# Shaping a nanobody against a GIY-YIG nuclease

The target is a GIY-YIG nuclease family protein from Fusobacteriaceae, or possibly one domain of it.

Target sequence: MESNLWYVYMLRCEDNSIYTGIAKNYEKRFKEHLDGVGAKYTKSRKPVKIEKIFQCFTRSEASKLEYKIKKLTKIKKEKLIFE

Its site centers on a strand running from K49 to C56, followed by F57 and T58 in a loop. Nearby helices supply Y26, E27, E61, K64, K68, I81 and F82, and the chain ends at E83.

The binder is a nanobody with three binding loops, CDR1 to CDR3. Both chains are numbered sequentially, without antibody conventions.

Starting nanobody: DVQLVESGGGLVQAGGSLRVSCAASGRTSRVQSIGWFRQAPGKEREFVAAISLDDGDTYYADSVKGRFTISRDSAKNTVYLQMNSLKPEDTAVYYCAALQNILVVRRSGDEPNVYWGQGTQVTVSS

A model of the two together, with the target as the first chain:
């Protein structure tokens, strides 16, 4: 059964970069990224772990937050993960 | 913790109106959003409406747009769902839900910070 919520997730990749995405099932989505069928970015930069998860009621809310996070500098993304 | 208490449910004729309330108490300072879900007999729980406490943005399921309005009274830590033009298919238990701030994933032991009320029955008769 899928979650009633939407999630924004931040992945640590093997080159120490951060990938941000949204999903209803972030664990399933992470596995897709590990299997090379998630996204172009993580296909060439293997994900290592999920660093941070945010929860939202709707896809629209998750997409808005995802956009805000993607615009952050690397330093600000690292601060967000640390919090 | 956050406690949520729904009220205002009842029996109403089709085409009528009803307002349900969700009173939040406890550690509410970290609550980011409050929303309403509903579950009809034999069906899965579905999203109805939500309001972000940070910026006041509202979100609605397509099935209720134009008929339902979510609002908040920050002085009373209460969120309302005004339901107009009610239809028999709106019959359900309506649950209030609260999302706390950032869900932080650690190894084992991290828990989602979603709190649910006990629900209030809304019955719309034809």
């Amino acid at each position: 059964m899928e979650s009633n919520l939407w999630y924004v997730y931040m992945l640590r990749c093997e080159d120490n970069s951060i990938y941000t995405g949204i999903a209803k099932n972030y664990e399933k989505r992470f596995k897709e990224h590990l299997d090379g069928v998630g996204a172009k970015y993580t296909k060439s930069r293997k994900p290592v772990k999920i660093e941070k998860i945010f929860q939202c009621f709707t896809r629209s809310e998750a997409s808005k937050l995802e956009y805000k996070i993607k615009k952050l500098t690397k330093i600000k993304k690292e601060k967000l993960i640390f919090e | 913790d956050v406690q949520l208490v729904e009220s205002g449910g009842g029996l109403v004729q089709a085409g009528g109106s009803l307002r349900v309330s969700c009173a939040a108490s406890g550690r509410t300072s970290r609550v980011q959003s409050i929303g309403w879900f509903r579950q009809a007999p034999g069906k899965e729980r579905e999203f109805v409406a939500a309001i972000s406490l940070d910026d006041g943005d509202t979100y609605y399921a397509d099935s209720v747009k134009g008929r339902f309005t979510i609002s908040r009274d920050s002085a009373k830590n209460t969120v309302y769902l005004q339901m107009n033009s009610l239809k028999p298919e709106d019959t359900a238990v309506y649950y209030c839900a609260a999302l706390q701030n950032i869900l932080v994933v650690r190894r084992s032991g991290d828990e989602p910070n979603v709190y649910w009320g006990q629900g209030t029955q809304v019955t719309v008769s034809s």

Every structure and outcome here is computed rather than measured. Each candidate changes the best design so far and is compared with it.

## I34→V, L99→F and I102→N

The starting nanobody has no reliable placement on the target, so its contacts are unknown. What comes of changing I34 in CDR1 along with L99 and I102 in CDR3?

The candidate ranks worse and is dropped. It has no reliable placement either, leaving no contacts to explain why.

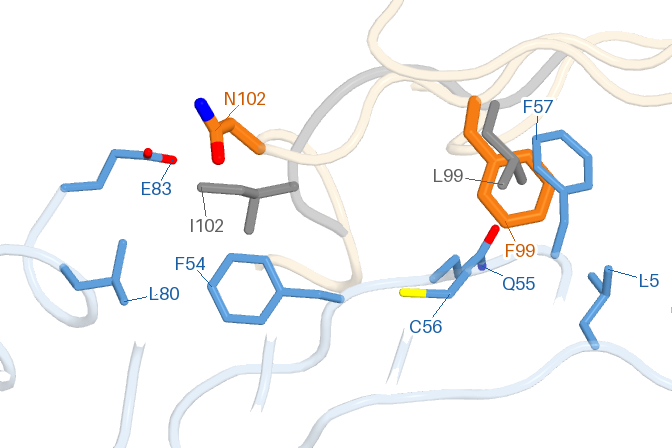
L99→F and I102→N near target L5, F54 and F57, with old side chains gray, new ones orange and target residues blue. Only one of the repeated predictions is pictured each time, with dashes for its possible hydrogen bonds; only those that persist from model to model count as bonds in the text.

## L99→I, I102→L and V114→T

How do three conservative CDR3 changes fare, again at positions without known contacts?

The ranking hardly moves. The placement remains uncertain, and the starting design stays.

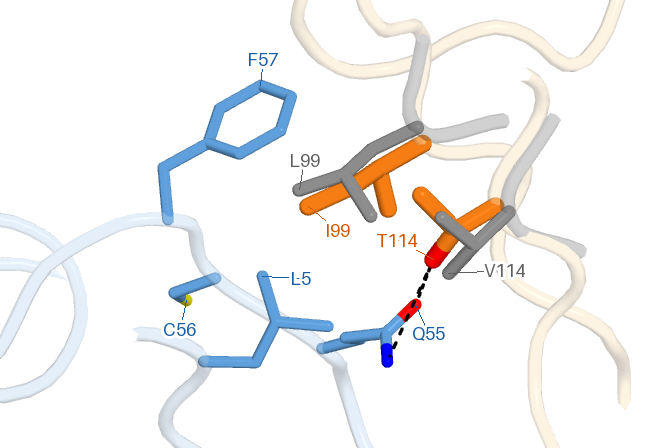
L99→I and V114→T near target L5, Q55 and F57.

## S52→R

S52, in CDR2, also has no known partner. What does a long, positive side chain do here?

It is predicted to improve binding greatly, and is kept. The nanobody now takes a defined position, with R52 lying against the target's E61 in a salt bridge. That charge pair probably helps anchor it.

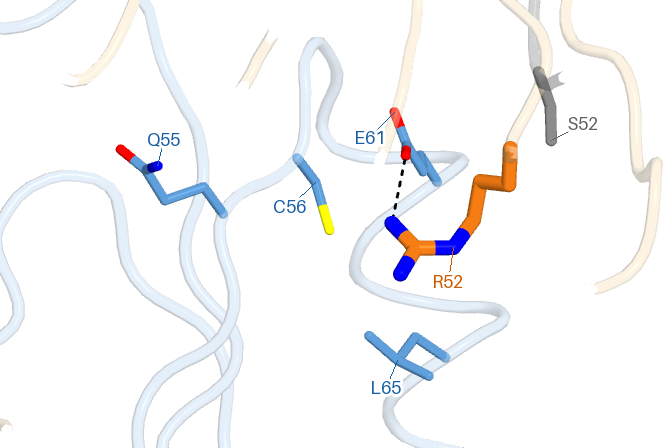
S52→R near target E61 and L65.

## D55→E, L99→Y and V105→P

The binder's D55 pairs with target K68. Its L99 touches L5, Q55, C56 and F57, and its V105 touches I50, K52 and I53. What if all three change?

The candidate ranks far worse and is discarded. The defined placement disappears, and no single change can be blamed.

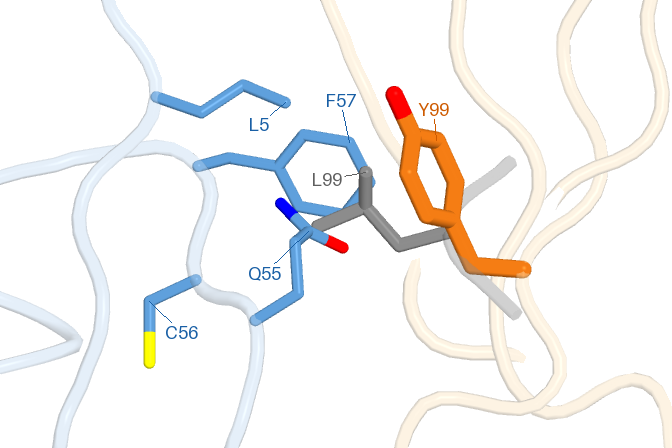
L99→Y near target L5, Q55, C56 and F57.

## L103→Y

L103, in CDR3, makes no consistent contact. Does an aromatic ring matter here?

The change is predicted to be harmless, but is not kept. Y103 reaches the target's K52 and E83 while the binder's I102 leaves target I53, so gain and loss may cancel.

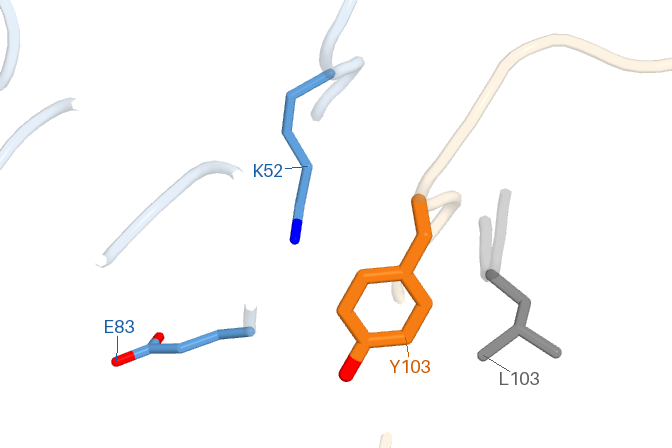
L103→Y near target K52 and E83.

## D57→Q, L99→F and V105→Y

The binder's D57 forms salt bridges with target K64 and K68, while L99 lies by target F57 and V105 by the strand. How does removing a charge and adding two rings turn out?

The calculation disfavors it, so it is set aside. Q57 has no steady partner. Both rings touch the target, but the nanobody shifts and its S33 and R52 lose contacts with E61. Lost charge pairing or added bulk could be responsible.

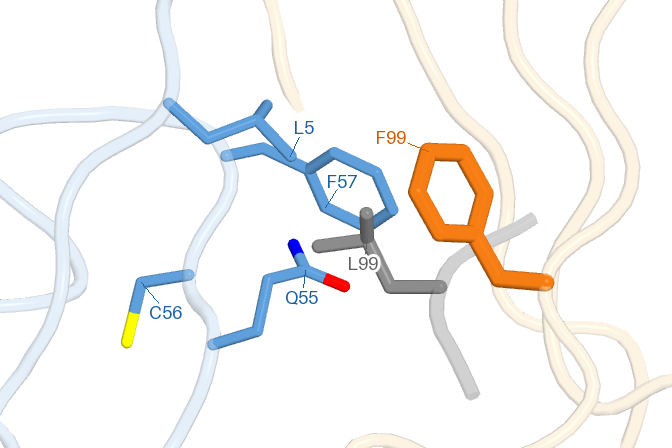
L99→F near target L5, Q55 and F57.

## Y59→I

Y59, in CDR2, rests against the target's S60, E61 and K64. What happens with isoleucine?

This ranks worse, and tyrosine stays. I59 reaches only E61, and the nanobody shifts, losing other contacts with E61 and the bridge from its D55 to K68. The broad ring likely steadies CDR2 on this helix.

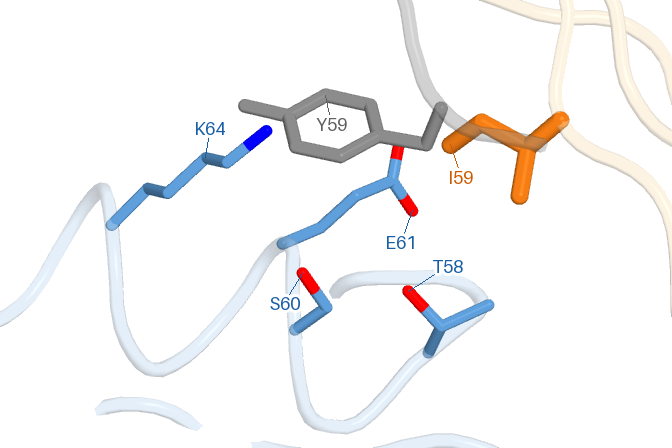
Y59→I near target S60, E61 and K64.

## L99→G

L99 still touches the target's L5, Q55, C56 and F57. What follows from removing its side chain?

The change is predicted to be helpful and is carried forward. G99 only grazes Q55 and F57, but the nanobody repositions. Its Q32 meets target F54 and its R30 hydrogen-bonds to the E83 backbone, although some contacts elsewhere go. Glycine may give CDR3 room or flexibility to settle.

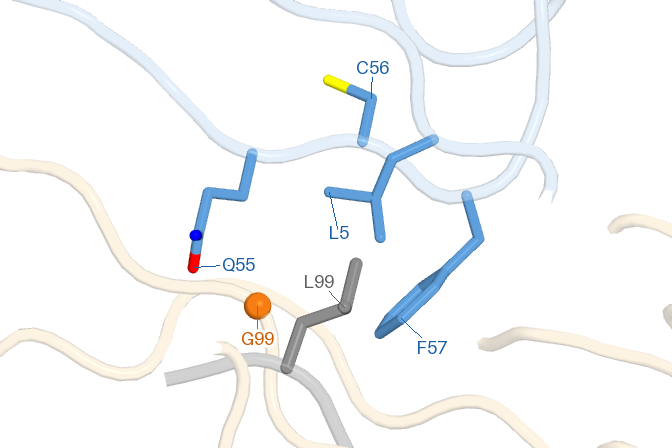
L99→G near target L5, Q55 and F57.

## Q32→N, V104→R and V105→P

The binder's Q32 touches target F54 and bonds to the Q55 backbone. V104 lies along target I50 to I53, pairing backbones with E51, and V105 now has no steady contact. How does this trio fare?

It ranks better and becomes the best design so far. N32 makes only light contact. R104 keeps the backbone bond, adds a salt bridge to E51 and touches F82, despite the positive K49 nearby. P105 nestles against Y26, I50 and I53. Both CDR3 changes look useful, but the credit cannot be divided.

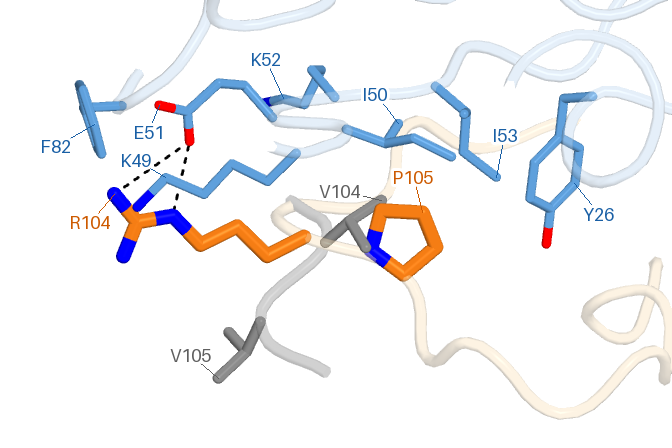
V104→R and V105→P near target Y26, I50, E51 and F82.

## L103→N

By now L103 sits against the target's I81 and F82. What does a polar residue do there?

It is predicted to impair binding severely, and is rejected. N103 bonds backbone to backbone with target Q55 instead, and R104 loses F82. Asparagine probably suits the greasy patch poorly, letting the loop slide.

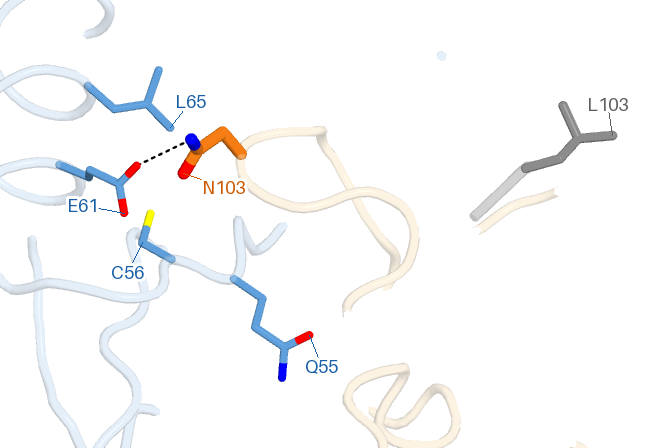
L103→N near target Q55 and E61, with the earlier binder laid onto the new pose.

## G99→Y

G99 just brushes the target's Q55 and F57. What if a ring occupies that spot?

The calculation strongly disfavors it, and glycine remains. The nanobody can no longer be placed reliably. Since glycine also outranks leucine, space here seems tight.

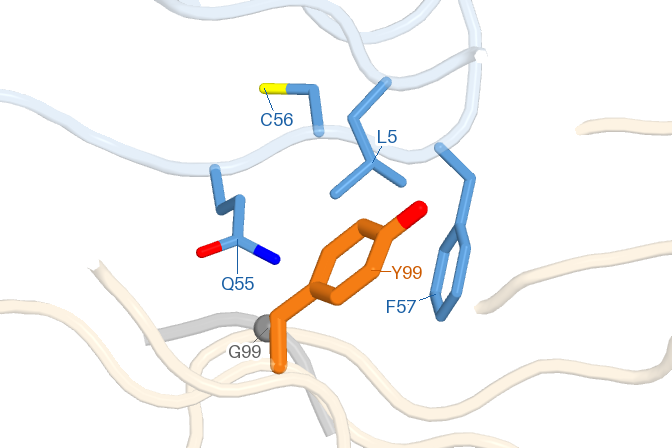
G99→Y near target L5, Q55 and F57.

## L103→I

L103 contacts the target's I81 and F82. How does its isomer compare?

The two rank about equally, so leucine stays. I103 retains F82 and trades I81 for K52, suggesting that hydrophobic character matters more than exact shape.

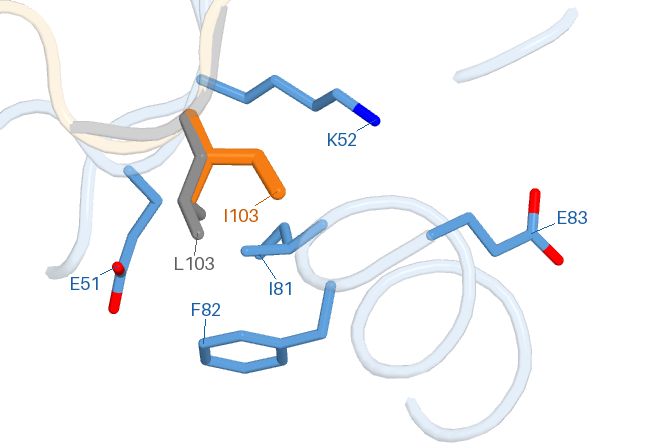
L103→I near target K52, I81 and F82.

## P112→T

P112, late in CDR3, touches the target's Y26 and I53, and its backbone bonds to Q55. What does threonine change?

Very little in the ranking, and proline is retained. T112 preserves the Y26 and Q55 contacts, which may suffice, although I53 and a bond from binder G109 to E27 are lost.

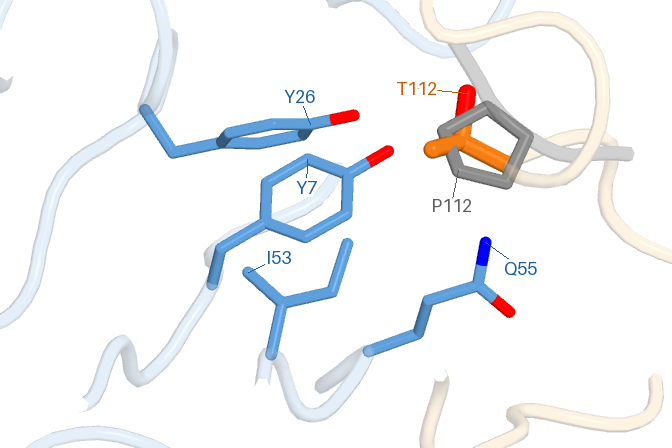
P112→T near target Y26, I53 and Q55.

## A50→E

The binder's A50, in CDR2, lies against target F57. How is glutamate received?

It is predicted to be very harmful and is dropped. No dependable placement remains, plausibly because a larger, charged group is forced against a nonpolar ring.

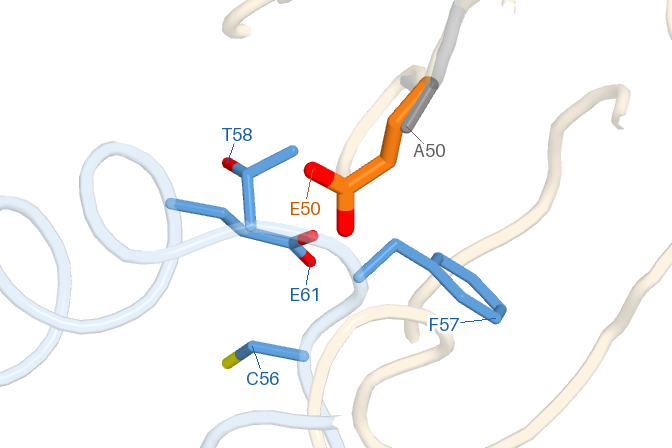
A50→E near target F57 and E61, with the candidate laid onto the earlier pose.

## P105→A

P105 touches the target's Y26, I50 and I53. What is the effect of alanine?

The candidate ranks far worse, so proline stays. The placement becomes uncertain. Proline likely both fills this hydrophobic patch and holds the loop's shape.

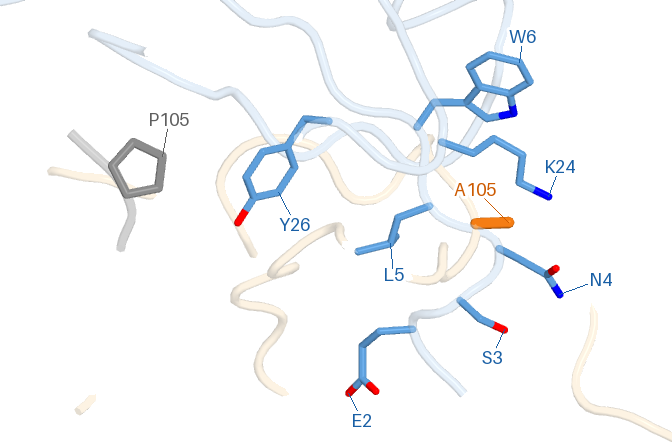
P105→A near target L5 and Y26, with the candidate laid onto the earlier pose.

## R104→Y

R104 pairs with target E51 through both backbone and charge, and touches F82. How does tyrosine compare?

It is strongly disfavored by the calculation and discarded. Y104 keeps the backbone bond and reaches E27 and I50, but the salt bridge goes, and both it and L103 are out of contact with F82. Arginine's charge and reach appear to matter.

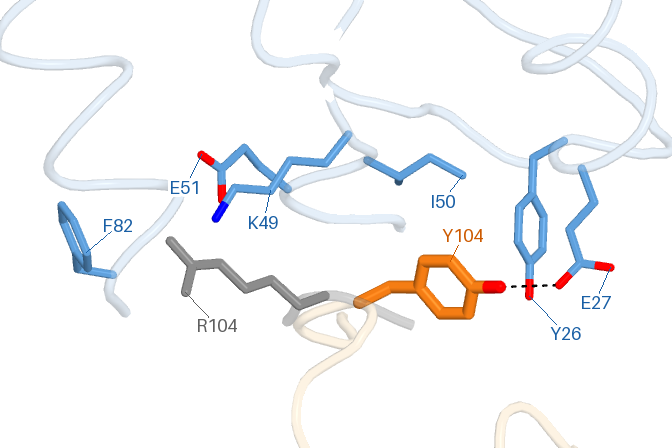
R104→Y near target E27, I50, E51 and F82.

## L53→W, R104→P and P105→R

The binder's L53, in CDR2, has no steady contact, while R104 holds target E51 and P105 meets Y26, I50 and I53. What if tryptophan enters as the other two swap places?

Predicted binding falls sharply, and the candidate is dropped. W53 and R105 find no consistent partner. P104 still touches E51, but has neither a charge nor a backbone NH to offer it. The swap is the likelier cause, though it is not isolated.

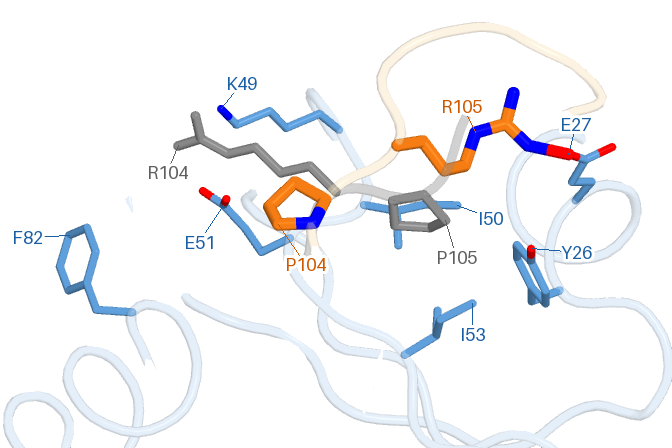
R104→P and P105→R near target Y26, I50, E51 and I53.

## N101→K

N101, in CDR3, hydrogen-bonds to target K52 and touches both it and F54. What does lysine bring?

The calculation favors it, and it is kept. K101 stays against F54 and exchanges K52 for a salt bridge with E83, the probable source of the gain. Elsewhere, binder N32 settles on F54 and E111 on Y7, while binder D57 loses K64.

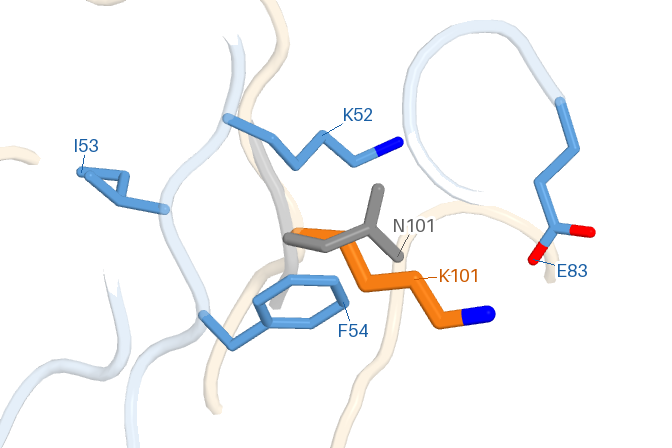
N101→K near target K52, F54 and E83.

## The resulting design

This last candidate is the best overall. It carries Q32→N, S52→R, L99→G, N101→K, V104→R and V105→P, ranks far better than the start, and has a confidently predicted interface.

Final nanobody: DVQLVESGGGLVQAGGSLRVSCAASGRTSRVNSIGWFRQAPGKEREFVAAIRLDDGDTYYADSVKGRFTISRDSAKNTVYLQMNSLKPEDTAVYYCAAGQKILRPRRSGDEPNVYWGQGTQVTVSS

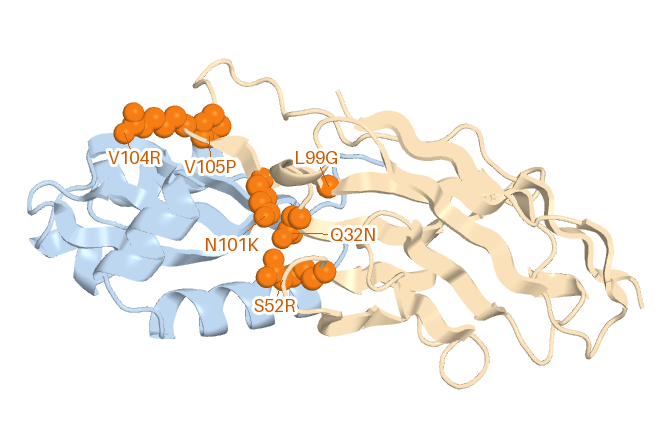
The final complex, with the target pale blue, the binder pale orange and changed side chains as orange spheres.

## What this target wants

The predictions favor a CDR3 that runs along the target's strand, with binder Q100, I102 and R104 pairing backbones with Q55, I53 and E51. Around that spine, they favor positive side chains at binder positions 52, 101 and 104, facing the target's E61, E83 and E51. The binder's acidic D55 and D57 face K68, though neither is tested alone.

Nonpolar contacts complete the modelled fit: leucine or isoleucine at binder 103 by F82, proline at 105 by Y26, I50 and I53, and tyrosine at 59 along the helix bearing E61. Target F57 is cradled by binder residues including F37, F47 and the small A50. Glycine is preferred at 99, while 112 accepts proline or threonine.

The calculations argue against bulk at binder 99, glutamate at 50, asparagine at 103, and giving up the ring at 59, the arginine at 104 or the proline at 105.